Biochemist: The target is thiamine pyrophosphokinase from Dothideomycetes, possibly just one domain of it.

Target sequence: MAREIGSEYEPGKFLADEAHPETTSNPPDLLILNQPIAHFDAFSRLWKHSGYRICADGGANRLFDMFKGDLAEQREHYLPNLIHGDLDSLRHDVRDYYEGRGVPVLRDGDQTSTDFGKCMRKLSCRLPASMLRDVLVLGTLGGRVDQGLGLLHEMAREESRHENLRLWLFSESSLSFILRIGTNLLSGLKQSGIFSENVGILPIYGPATISTEGLEWDVREWETQIGGQVSTSNHVKADVVKVETDAPVLFTIERR

Starting binder: SIDEEMEAVYELQVELLNKDPELYQALMKEIDKIIDKYDDDDEEQRKEIIKAAKKFKKIYKKR

Backbone model:
């Protein structure tokens, strides 16, 4: 049975108003994908906590377009460190803007990997393999269903390749991440004030047997699978939630 | 060891991010180029990243 220190999660720390001491000494990476970014306040908090910031191809368009109208002068304060991918969807005006301000734009034409995968290689290669790495992912899970499902697939693939990697998917109203085999402790879910009570535990990576503590509808050795029973619209009742699982499952929590 | 030197590279990255953002961006650009140049040779890639970080550490100490 796996007993892992890395199975402790504090999901709200990246959305806090003040920079957390842990993120100052070990800042997460920020990856911006090509789906709409809905809320500047959430974006600005994630940006504040992050260190290295990368846009995947058309993700740079999303970053650029956020600063329209009265916000246009603020754009120069939110420059990524790299724009990377096959560059098929990157607009010429956006490229010109960022290159003119010293942001490198690096093309990778490899047809066997996605822009997400290309960016993940850049993020992983700069660090020792033994180091825990949080990656905050924006511009996710909106729009086309096949792109959203593809991202959930790639998230699991990347984490299986890099045991010290954690991906945190920030969508319009939710934060989603993988719970690993074993015991997972999720802290700060109520006291942070960042999340609503609404949570789901989804066996999208195969059948799982789960046990929970701290939810309104807790289960014990409960079999869950797509096409069978699943836990959606559950409610956080405790500030610390425990989820035991024998297979990877997706955890998703709604943000206020 | 190589792992210990890569940990020192990361410590420099965090130090520069916090205290010299211009130098931080210059280091990250260099590392990105090294990653591309040595894409098929992880050992040489790590050695070249370590070499670049040592160069930037000297620059940082002189500022």
């Amino acid at each position: 049975m796996a007993r892992e220190i890395g199975s402790e999660y504090e999901p709200g720390k990246f959305l806090a108003d003040e920079a957390h001491p842990e993120t100052t000494s070990n800042p997460p990476d920020l990856l911006i994908l090509n789906q709409p970014i809905a809320h500047f306040d959430a974006f600005s908090r994630l940006w504040k906590h992050s260190g290295y910031r990368i846009c995947a191809d058309g993700g740079a368009n999303r970053l650029f377009d956020m600063f329209k109208g009265d916000l246009a002068e603020q754009r120069e304060h939110y420059l990524p460190n790299l724009i990377h991918g096959d560059l098929d969807s990157l607009r010429h005006d956006v490229r010109d803007y960022y290159e003119g301000r010293g942001v490198p734009v690096l093309r990778d034409g490899d047809q066997t990997s996605t822009d997400f995968g290309k960016c993940m290689r850049k993020l992983s290669c700069r660090l020792p393999a033994s180091m825990l790495r949080d990656v905050l992912v924006l511009g996710t899970l909106g729009g086309r269903v096949d792109q959203g499902l593809g991202l959930l697939h790639e998230m699991a693939r990347e984490e299986s390749r890099h045991e010290n990697l954690r991906l945190w998917l920030f969508s319009e109203s939710s934060l989603s991440f993988i719970l690993r085999i074993g015991t997972n402790l999720l802290s700060g879910l109520k006291q942070s004030g960042i999340f609503s009570e609404n949570v789901g535990i989804l066996p999208i990576y195969g059948p799982a047997t789960i046990s929970t503590e701290g939810l309104e509808w807790d289960v014990r050795e409960w079999e869950t699978q797509i096409g069978g029973q699943v836990s959606t619209s559950n409610h956080v009742k405790a500030d610390v939630v425990k989820v035991e699982t024998d297979a990877p499952v997706l955890f998703t929590i709604e943000r206020r | 060891s190589i792992d210990e030197e890569m940990e020192a590279v990361y410590e420099l990255q965090v130090e520069l991010l916090n205290k010299d953002p211009e130098l931080y961006q210059a280091l990250m650009k260099e590392i990105d180029k090294i990653i591309d140049k040595y894409d098929d040779d992880d050992e040489e890639q790590r050695k070249e990243i370590i070499k670049a970080a040592k160069k930037f550490k000297k620059i940082y100490k002189k500022r």

Structural biologist: All structures and binding effects here are computed rather than measured, so they may be mistaken.

Biochemist: What happens with M6Q and D42N in the binder?

Structural biologist: The pair is predicted to be strongly deleterious, so the starting design stays. Q6 rests against target P128 as M6 does, and position 42 has no lasting target contact either way. Elsewhere, binder D39 loses its salt bridge to target R121. A polar amide may suit the proline ring less than methionine does, but the two mutations can't be separated.

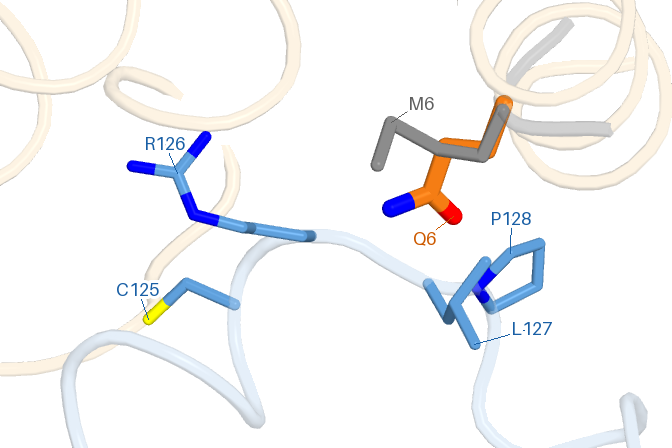
M6Q near target L127 and P128, with the old side chain gray, the new one orange and target residues blue. Here and below, any dashes link polar atoms that lie close in one sampled model; only those that persist from model to model count as bonds in the text.

Biochemist: And I49V, in the third helix?

Structural biologist: It is predicted to be deleterious and is dropped. I49 grazes target C125, while the shorter valine makes no lasting contact. That is little to lose, so poorer packing within the binder might contribute.

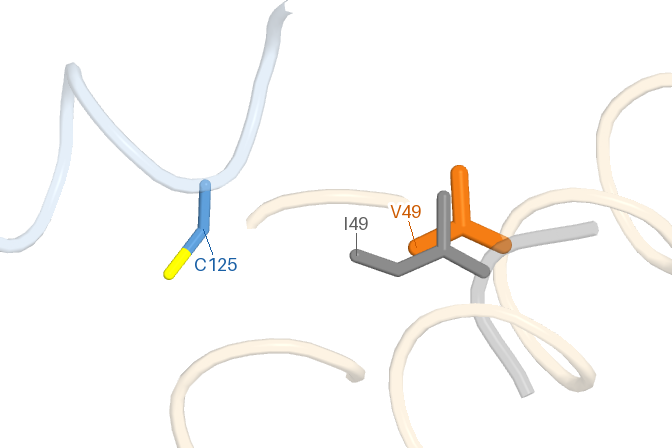
I49V beside target C125.

Biochemist: How does the mutant with Q13Y and I31L fare?

Structural biologist: The prediction is deleterious. Y13 keeps the glutamine's hydrogen bond to the backbone of target R126 and adds packing against R126 and L127. Position 31 only brushes R126 with either side chain. Binder K29 loses its bond to the target's G102 backbone, but the contacts don't clearly explain the result.

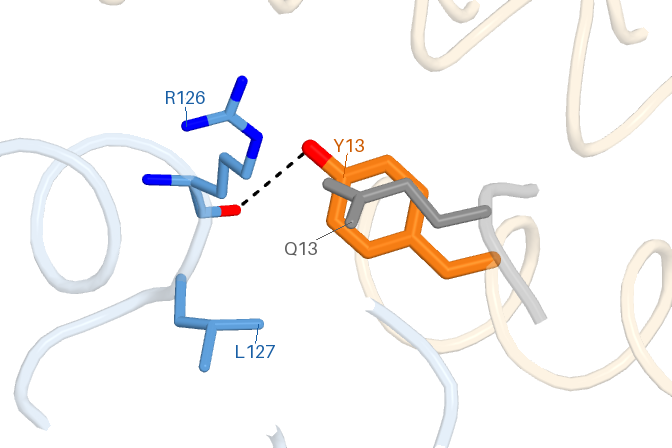
Q13Y with target R126 and L127.

Biochemist: What about Y10N with I31W?

Structural biologist: This mutant is predicted to be severely deleterious, and no reliable pose emerges. Y10, in the first helix, hydrogen-bonds to target N26 and R133 and lies against both, plus L127 and M131. Asparagine probably can't cover that surface, though a bulky tryptophan at the barely contacting position 31 could also disrupt things.

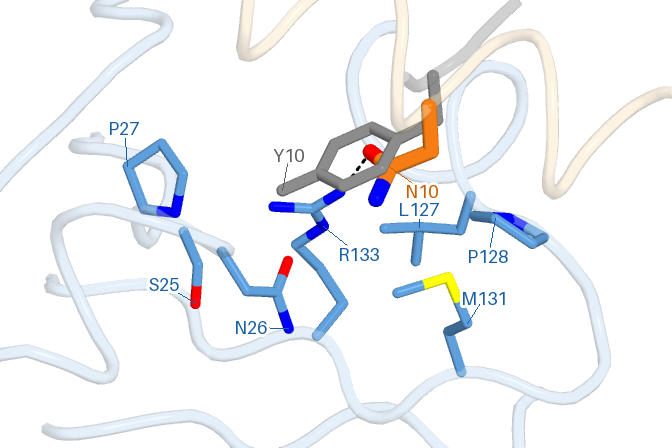
Y10N among target N26, L127, M131 and R133.

Biochemist: What does M28V do in the second helix?

Structural biologist: It is predicted to be beneficial, and the mutant becomes the best design so far. M28 packs against target Y52, whereas V28 meets both Y52 and N81. Binder D32 now also packs against Y52, and Q13 hydrogen-bonds to the side chain of target R126. The compact valine may let the helix settle more snugly.

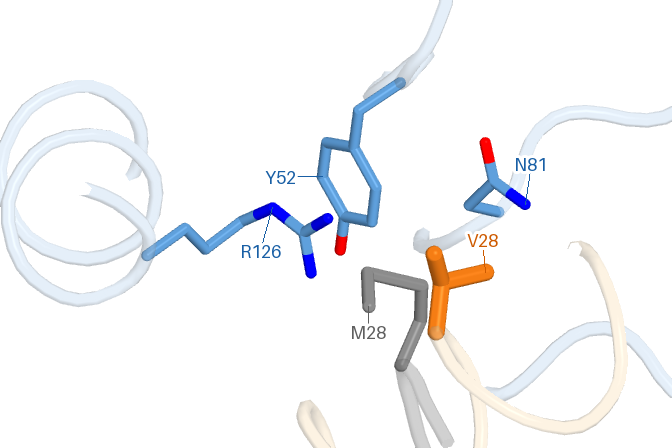
M28V next to target Y52 and N81.

Biochemist: With V28 in place, what about D3E?

Structural biologist: That one is predicted to be deleterious. D3 skims target P128, and the longer E3 skims A129 and S130 as well. The extra reach brings no firm interaction, and these faint contacts don't account for the decline.

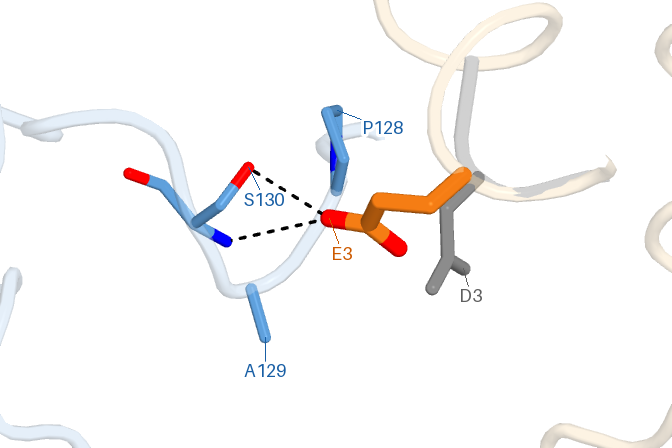
D3E near target P128, A129 and S130.

Biochemist: And V14I together with D36E?

Structural biologist: The combination is predicted to be deleterious. I14 sits against target S25 and P27, just like the valine. E36 keeps the aspartate's contact with target L106 and adds a salt bridge to K122. Nothing there explains the setback, although exposed salt bridges often contribute little.

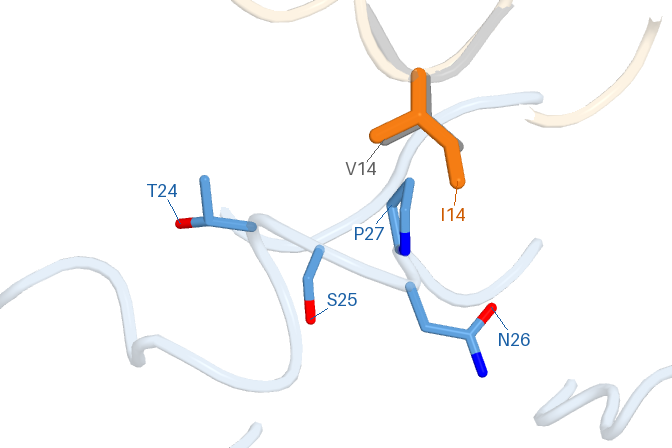
V14I against target S25 and P27.

Biochemist: How about Y10W and N18Q?

Structural biologist: Together they are predicted to be beneficial, and both join V28 in the best design so far. W10 gives up the tyrosine's hydrogen bond to target N26 and its contact with L127. It still packs against N26 and M131, and now reaches P27, P128 and R133. Q18 retains the asparagine's bond to the backbone of target T24 and also leans on that residue. A broad indole plausibly suits the proline rings, but either mutation could supply the gain.

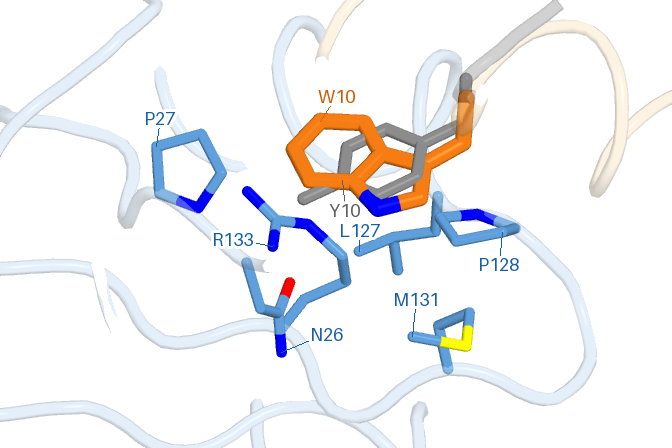
Y10W among target N26, P27, P128, M131 and R133.

Biochemist: What comes of D39P with Q45M?

Structural biologist: They are predicted to be neutral, so neither is kept. In the binder's loop, D39 by now has no lasting target contact, and P39 only grazes target R121. M45 packs against target C125, as Q45 does. Other contacts come and go, apparently balancing out.

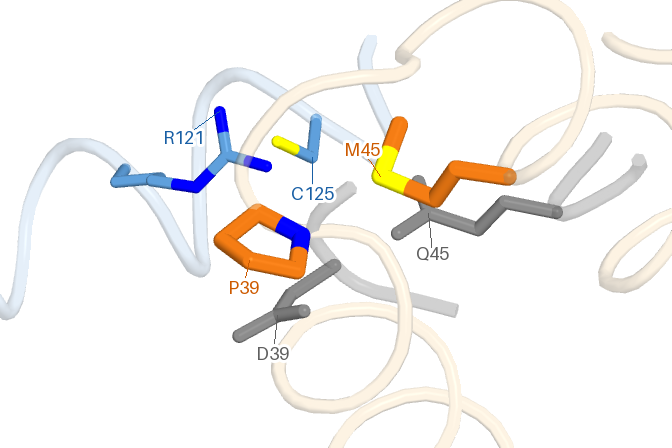
Q45M and D39P with target C125 and R121.

Biochemist: And Q18H with D42K?

Structural biologist: A beneficial effect is predicted, making this the best design so far, with both mutations carried forward. H18 packs against target T24 and bonds to its backbone, like Q18. Position 42 stays off the interface. The contacts therefore offer no explanation; a more rigid side chain at 18 or the charge reversal at 42 might be responsible.

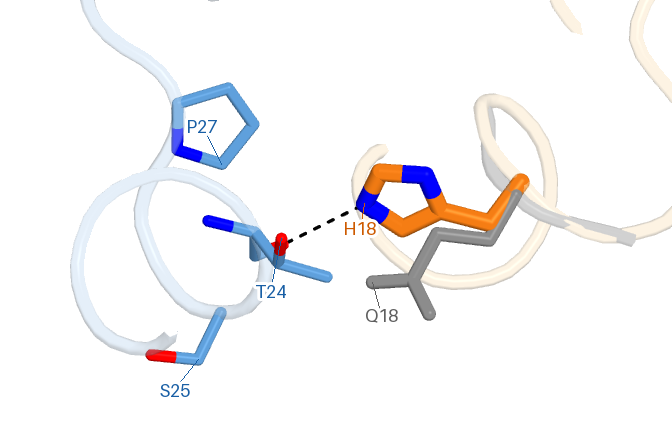
Q18H beside target T24.

Biochemist: What is the effect of Y24K and R46K?

Structural biologist: They are predicted to be strongly deleterious. Y24 lies against target G51 and hydrogen-bonds to the Y52 backbone. K24 bonds to the G51 backbone instead and loses the packing, while position 46 has no lasting contact in either form. Binder E7 also loses its bonds to the backbone of target A129 and S130. A flat ring probably covers exposed glycine better than lysine can, though Y24K isn't tested alone.

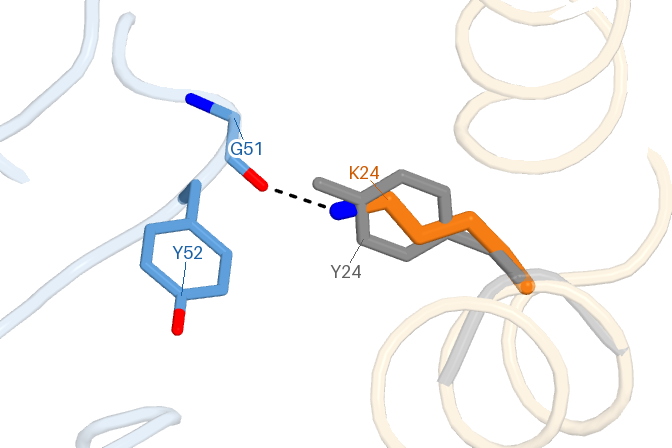
Y24K with target G51 and Y52.

Biochemist: What about V14A and R46Q?

Structural biologist: This pair is predicted to be deleterious. A14 keeps the valine's contact with target P27 but not with S25, and Q46, like R46, stays clear of the target. Binder E7 again loses its bonds to the target's A129 and S130 backbone. Alanine may underfill the site, but R46 could matter within the binder.

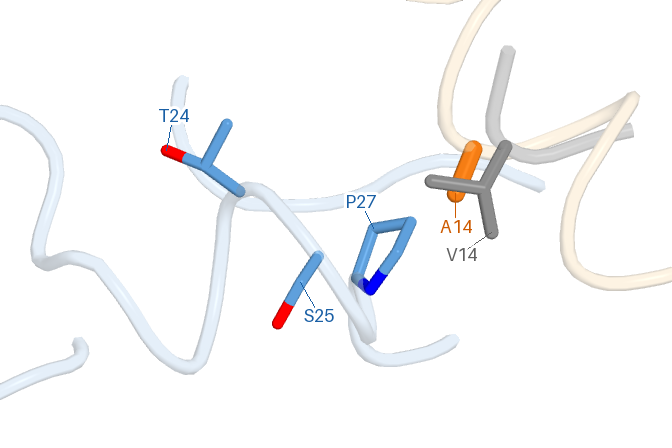
V14A near target S25 and P27.

Biochemist: And L17V with D32E?

Structural biologist: The mutant is predicted to be deleterious, and it docks differently. L17 packs against target P27 and G51, while D32 hydrogen-bonds to and packs against target Y52 and forms a salt bridge with R126. In the new pose, V17 meets target G102 and P104, and E32 pairs with R95 and touches R107. The original fit may depend on side-chain length at either position.

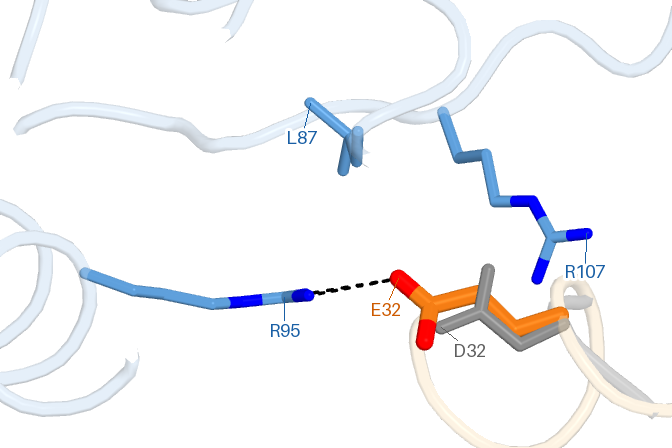
D32E near target R95 and R107, with the old binder laid onto the new pose.

Biochemist: What does I31N do by itself?

Structural biologist: It is predicted to be deleterious. Both side chains only brush target R126, yet binder E7 loses its bonds to the target's A129 and S130 backbone. Asparagine is polar and a poor helix former, so the effect may travel through the binder's fold.

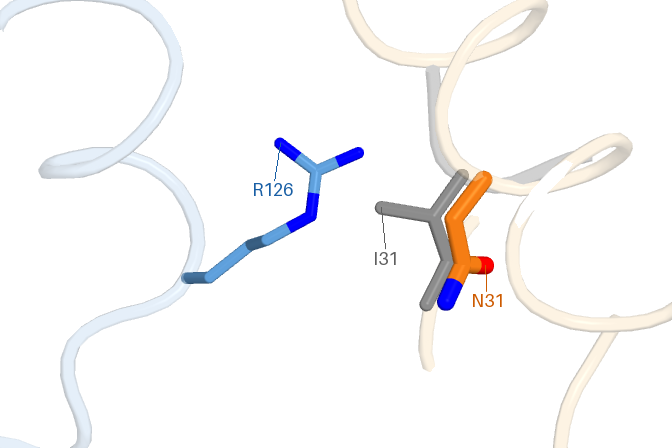
I31N beside target R126.

Biochemist: How do E7F and W10Y fare?

Structural biologist: The predicted effect is deleterious. E7 hydrogen-bonds to the backbone of target A129, S130 and M131 and to the S130 side chain. F7 packs against P128 and M131 but can't make those bonds. Y10 bonds to target N26 and packs against N26, L127 and M131, losing the tryptophan's contacts with P27, P128 and R133. Either loss could matter.

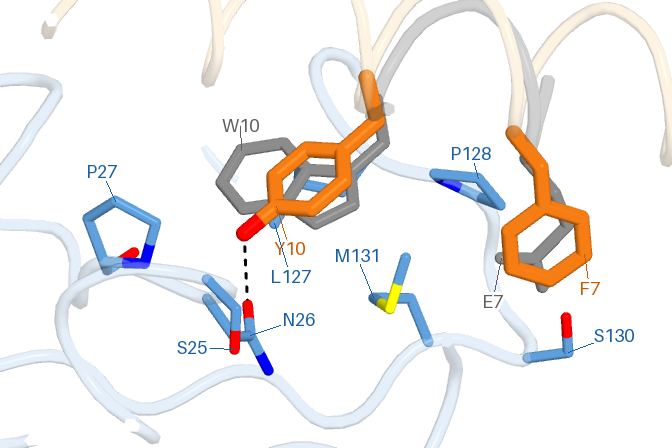
W10Y and E7F with target N26, P27, P128, S130 and M131.

Biochemist: Which design is best overall?

Structural biologist: The one carrying Y10W, N18H, M28V and D42K relative to the start. It is predicted to bind far better, with a confidently modelled interface.

Final binder: SIDEEMEAVWELQVELLHKDPELYQALVKEIDKIIDKYDDDKEEQRKEIIKAAKKFKKIYKKR

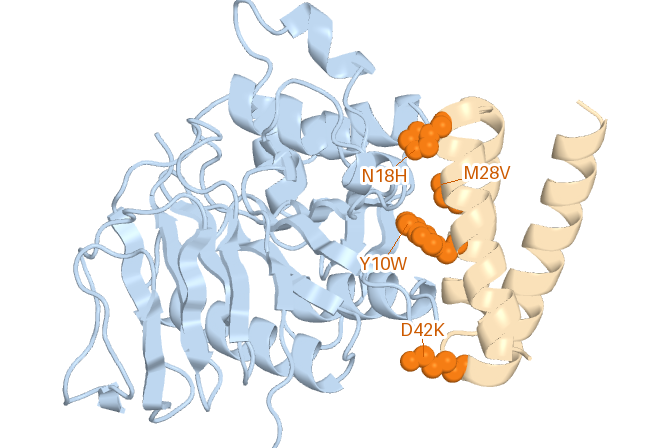
The final complex, with the target pale blue, the binder pale orange and side chains that differ from the start as orange spheres.

Biochemist: So what does this target want from a binder?

Structural biologist: In the first helix, the predictions favor a large aromatic at 10, against target P27, P128, M131 and R133, and a hydrogen-bond acceptor like E7 for the target's A129 to M131 backbone. Binder V14 and L17 supply aliphatic packing around target P27, while H18 and Q13 hydrogen-bond to target T24 and R126.

In the second helix, they favor a ring at 24 over target G51, a compact valine at 28 against target Y52, and a short acid at 32 linking target Y52 and R126. Binder I35 and Q45 cover target C125.

Many of these preferences rest on paired mutations and remain tentative. The predictions argue against shrinking positions 10, 14, 17 or 49, giving up the ring at 24, making 31 polar, or lengthening the acids at 3, 32 and 36 merely to reach more of the target.